The target was an archaeal nucleotide pyrophosphohydrolase, possibly a single domain of the full protein. The site was a mostly helical surface with adjoining loops, and the binder was a nanobody (VHH).

Target sequence: MEIRDAQRKIEAFCKERTWDEFRPSLVYVHLMEEISEIGEEILFEEGYKKEGAGHERSNPDVSREFAQTFSLLLQLASHFDVDLDDALARELDVMRERFPPERWQ

Starting nanobody: QVQLQESGGGLVQAGGSLRLSCKASGIILSDYVTTWYRQAPGKERELVALILKAGVTHTVDSVKGRFTISRDNVQNTVYLEMNNLKPEDTAVYYCNAPRGLLSEGYWGQGTQVTVSS

Numbering is sequential along each chain and follows no antibody scheme. The starting nanobody engaged the site mainly through CDR2 and CDR3. Each trial made one mutation in the current lead, the best design up to that point. All structures and binding effects described here, however plausible, were computed rather than measured.

## Trial 1: L52→T

L52 in CDR2 rested against the target's L26, V29 and H30. With threonine there, the design underperformed the current lead by a wide margin in silico. No reliable binding pose emerged, probably because a short, polar side chain covers this largely nonpolar patch poorly.

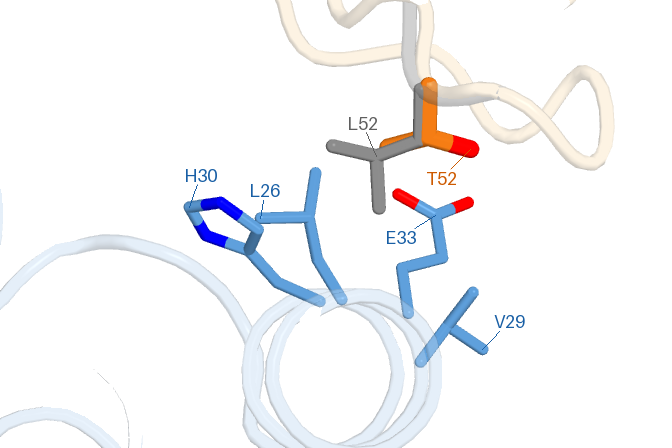
L52→T overlaid on the earlier pose, with the old side chain gray, the new one orange and target L26, V29, H30 and E33 blue. Throughout, dashed lines are the polar contacts of just the one model drawn; the text goes by what most predictions agree on, which may be fewer bonds.

## Trial 2: R99→Y

Tyrosine replaced R99 in CDR3, which formed a salt bridge with the target's E37. The variant underperformed heavily in silico and could not be placed with confidence. Losing a positive charge beside an acidic residue was the likely cause.

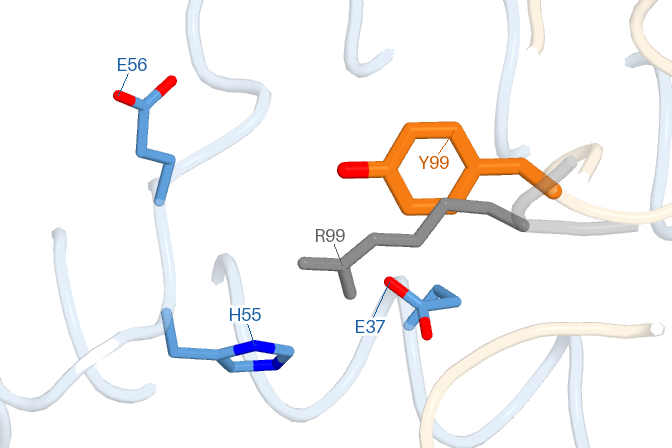
R99→Y overlaid on the earlier pose, near target E37, H55 and E56.

## Trial 3: D31→E

D31 in CDR1 only grazed the target's H55. Lengthening it to glutamate left performance about level in silico. The new residue made no lasting contact, suggesting a peripheral position.

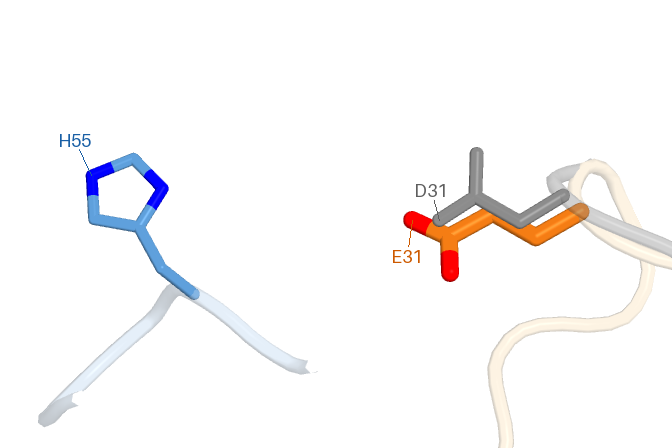
D31→E near target H55.

## Trial 4: L50→Y

L50 in CDR2 lay against the target's F22. Changed to tyrosine, it gave a design that badly underperformed in silico, with no dependable pose. The larger, rigid ring may not have fitted the space beside F22.

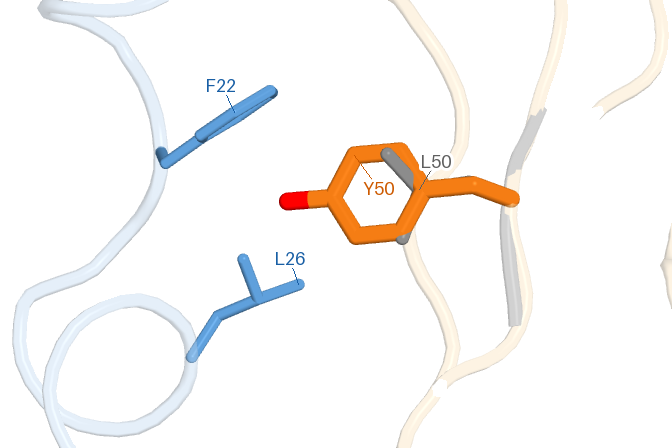
L50→Y overlaid on the earlier pose, near target F22 and L26.

## Trial 5: G100→K

G100 in CDR3 made glancing contact with the target's H30 and E34. The lysine variant underperformed severely in silico, and its placement was uncertain. Despite the acidic surroundings, there may have been no room for a long side chain, or the loop may have needed glycine's flexibility.

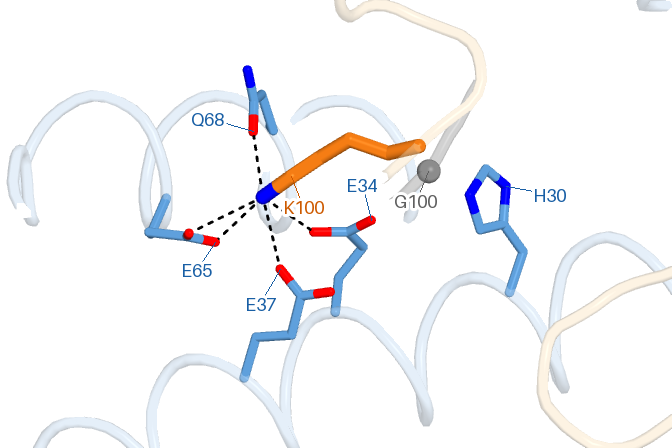
G100→K near target H30, E34, E37, E65 and Q68.

## Trial 6: T57→D

This mutation put aspartate in place of CDR2's T57, whose backbone hydrogen-bonded to the target's R23. In silico, the variant matched the current lead. The bond persisted, as expected for one that does not use the binder's side chain.

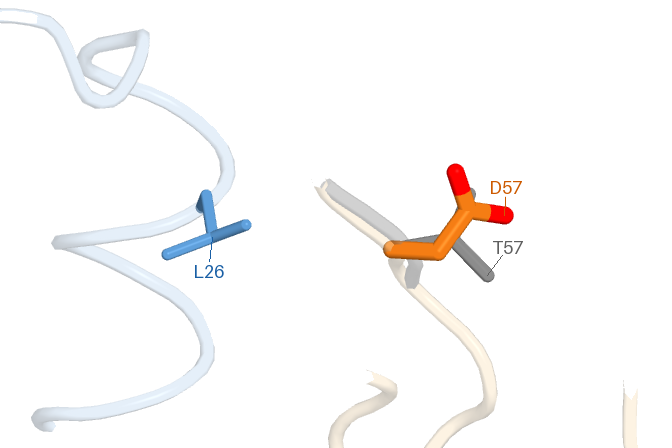
T57→D near target L26.

## Trial 7: Y32→R

Y32 in CDR1, which had no consistent target contact, became arginine. Performance hardly moved in silico. Arginine did form a salt bridge with the target's E56, but an exposed ion pair on a loop may gain little over interactions with water.

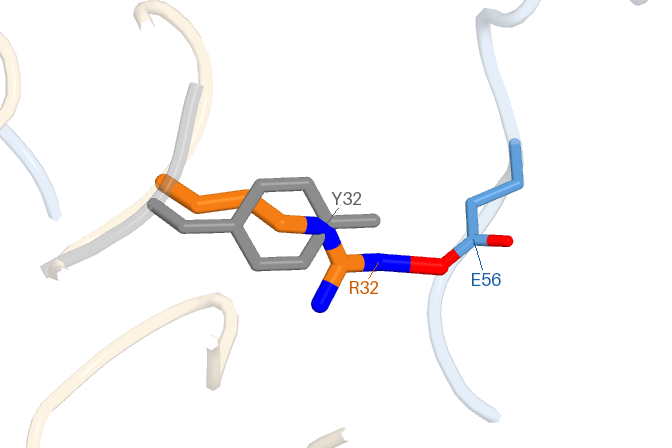
Y32→R near target E56.

## Trial 8: L52→I

Isoleucine was tried at L52, the CDR2 residue covering the target's L26, V29 and H30. It underperformed in silico. It kept those contacts and added the target's E33, but the binder's H58 lost contact with target L26. Branching closer to the backbone may have disturbed neighboring packing.

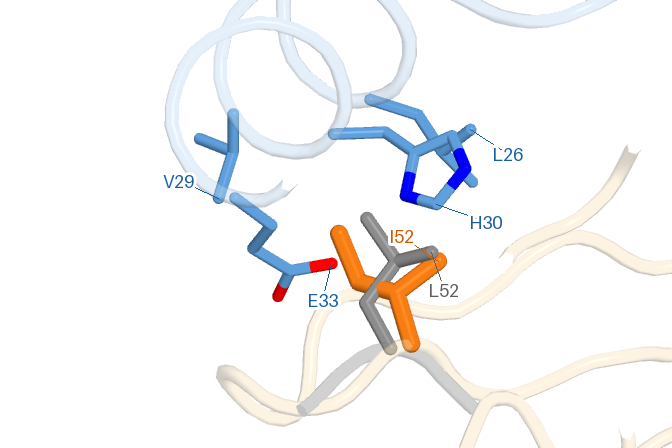
L52→I near target L26, V29, H30 and E33.

## Trial 9: H58→V

H58 in CDR2 sat against the target's F22 and L26. With valine substituted, the design underperformed sharply in silico and had no well-defined pose. Valine probably could not reproduce the reach and flat face of the histidine ring.

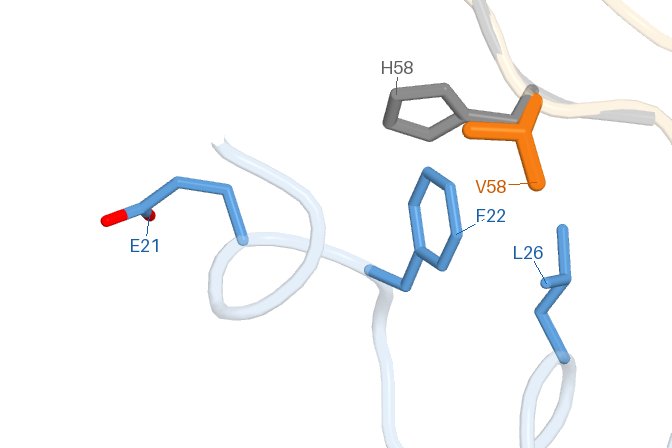
H58→V overlaid on the earlier pose, near target E21, F22 and L26.

## Trial 10: R99→L

Here leucine replaced R99, the CDR3 partner of the target's E37. In silico, the result greatly underperformed the current lead, yielding no credible pose. Both aromatic and aliphatic replacements had now fared poorly, pointing to a need for arginine's charge and reach.

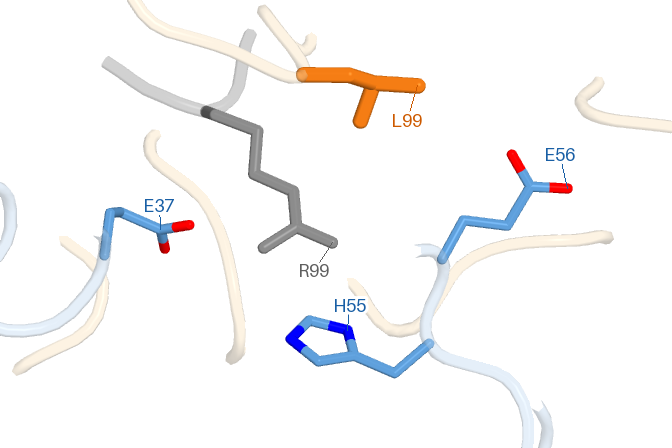
R99→L overlaid on the earlier pose, near target E37, H55 and E56.

## Trial 11: H58→L

Leucine, longer than valine, took H58's place against the target's F22 and L26. The variant underperformed by a large margin in silico, without a trustworthy pose. Hydrophobicity alone seemed insufficient, so histidine's shape or polar nitrogens probably mattered.

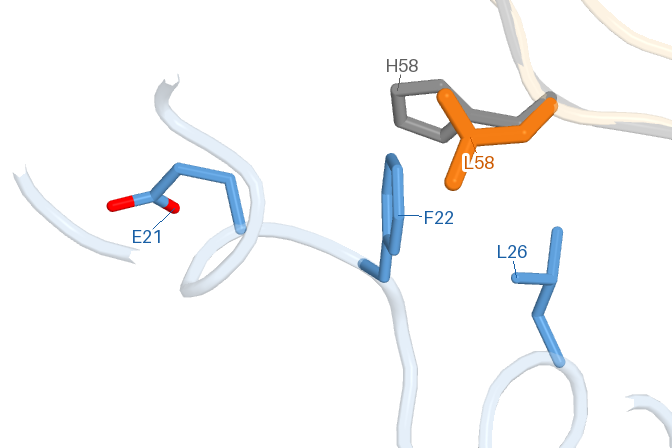
H58→L overlaid on the earlier pose, near target E21, F22 and L26.

## Trial 12: V56→L

V56 in CDR2 touched the target's L26 and V29. The leucine variant outperformed the current lead in silico and replaced it. Leucine kept both contacts, and the binder's L50 now also reached target L26. The extra carbon likely tightened the packing around this nonpolar patch.

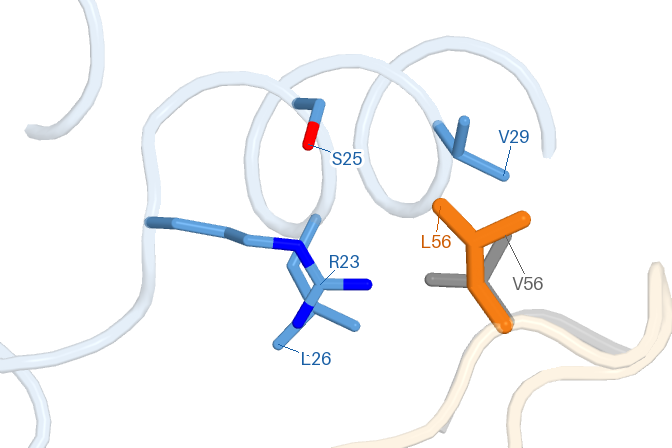
V56→L near target R23, S25, L26 and V29.

## Trial 13: L102→Y

L102 in CDR3 nestled against the target's F13, W19 and Q68. Tyrosine outperformed it in silico and was carried forward with L56. It retained those contacts, reached the target's S71 and L72, and hydrogen-bonded to its Q75. The ring appeared to fill an aromatic-lined recess more fully while finding a polar partner.

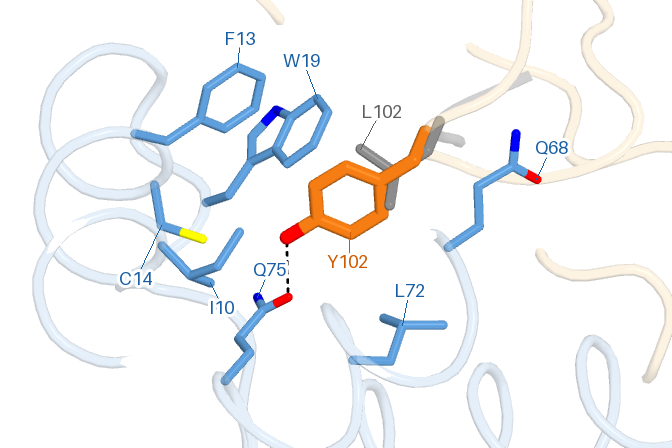
L102→Y near target I10, F13, C14, W19, Q68, L72 and Q75.

## Trial 14: G100→D

Aspartate replaced G100, which lightly brushed the target's H30 and E34. This design underperformed drastically in silico. Aspartate pressed against the target's Q68 and like-charged E34, while the binder's Y102 lost its contact with Q68. Repulsion probably contributed, but lysine had also fared poorly, suggesting a shared problem of crowding or lost flexibility.

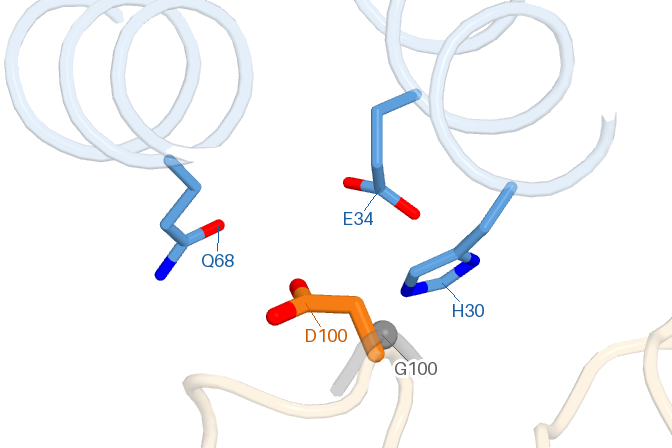
G100→D near target H30, E34 and Q68.

## Trial 15: L52→I

L52, still on the target's L26, V29 and H30, was again changed to isoleucine, now alongside L56 and Y102. The variant ran about even with the current lead in silico and was not adopted. Isoleucine again added target E33, while binder H58 lost target L26 and binder L101 lost its packing against target H30. The contacts did not explain the milder outcome, though the intervening mutations may have cushioned the change.

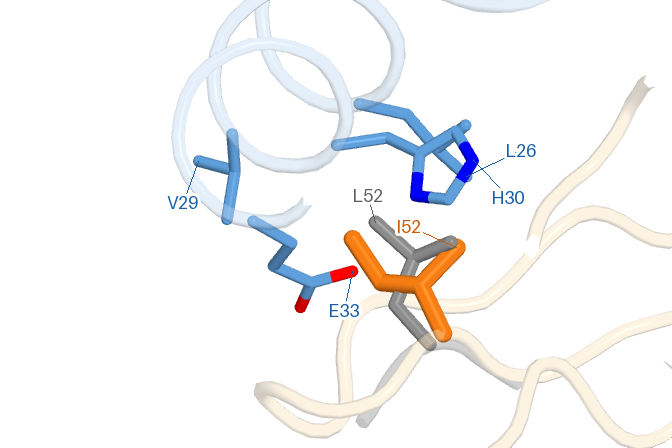
L52→I near target L26, V29, H30 and E33.

## Trial 16: L101→W

L101 in CDR3 contacted the target's W19, F22 and H30, with a backbone hydrogen bond to H30. In silico, the tryptophan variant outperformed the current lead and succeeded it. Tryptophan preserved these interactions, extended to the target's L26, V27, L72 and Q75, and hydrogen-bonded to Q75. Its broad indole ring likely occupied space that leucine had left empty.

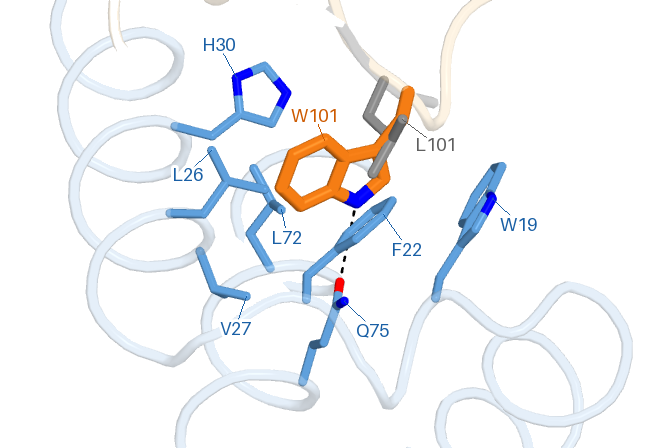
L101→W near target W19, F22, L26, V27, H30, L72 and Q75.

## Trial 17: E104→D

E104 in CDR3 formed a salt bridge with the target's R64. Shortening it to aspartate made little difference in silico, and glutamate was retained. Aspartate scarcely reached R64, and the binder's R99 lost a contact it had acquired with target S58. Both interactions therefore seemed minor.

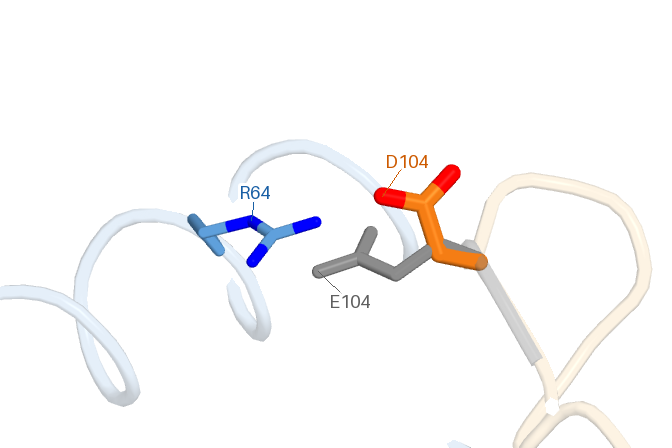
E104→D near target R64.

## Trial 18: I28→T

I28 in CDR1, in marginal contact with the target's G54, became threonine. The variant performed comparably in silico and was not kept. Threonine made no stable contact, and binder R99 again lost target S58, consistent with this edge contributing little.

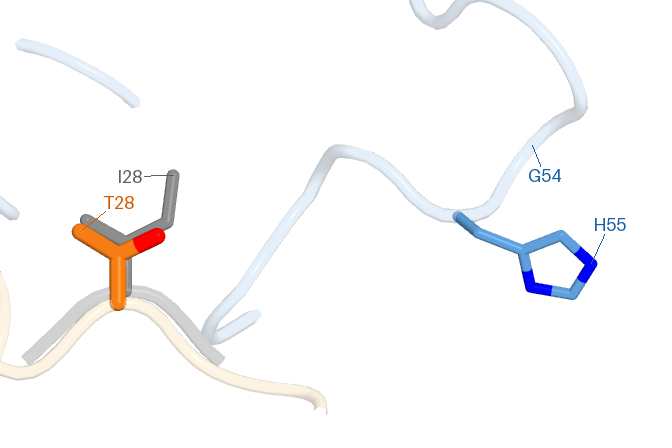
I28→T near target G54 and H55.

## The final design

The best design combined V56→L, L102→Y and L101→W. It far outperformed the starting nanobody in silico, and its interface was predicted with confidence.

Final sequence: QVQLQESGGGLVQAGGSLRLSCKASGIILSDYVTTWYRQAPGKERELVALILKAGLTHTVDSVKGRFTISRDNVQNTVYLEMNNLKPEDTAVYYCNAPRGWYSEGYWGQGTQVTVSS

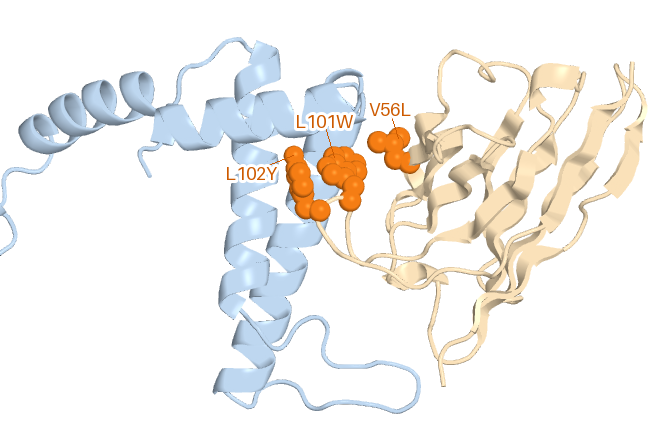
The final complex, with the target pale blue, the binder pale orange and the side chains changed from the start as orange spheres.

## What the target wants from a binder

The predictions favored large aromatics with hydrogen-bonding groups in CDR3: tryptophan at 101 against the target's W19, F22 and H30, and tyrosine at 102 against its F13 and W19, both bonding to its Q75. In CDR2, they favored leucines at 50, 52 and 56 and histidine at 58, together covering the target's F22, L26, V29 and H30. Arginine at binder position 99, paired with target E37, and glycine at 100 were preferred over each alternative tried.

Other contacts were present throughout but never mutated: binder L47 on target F22, K53 with E37, S103 with Q68, and the K53 and A54 backbones with E33. Their individual contributions remained unknown.

The predictions argued against tyrosine at binder position 50, a small polar residue at 52, aliphatic residues at 58, uncharged residues at 99 and either charge at 100. The mutations tried in CDR1 and at 57 and 104 were roughly neutral. Every computed gain came from enlarging a side chain that already lay on a largely nonpolar surface with apparent room to spare.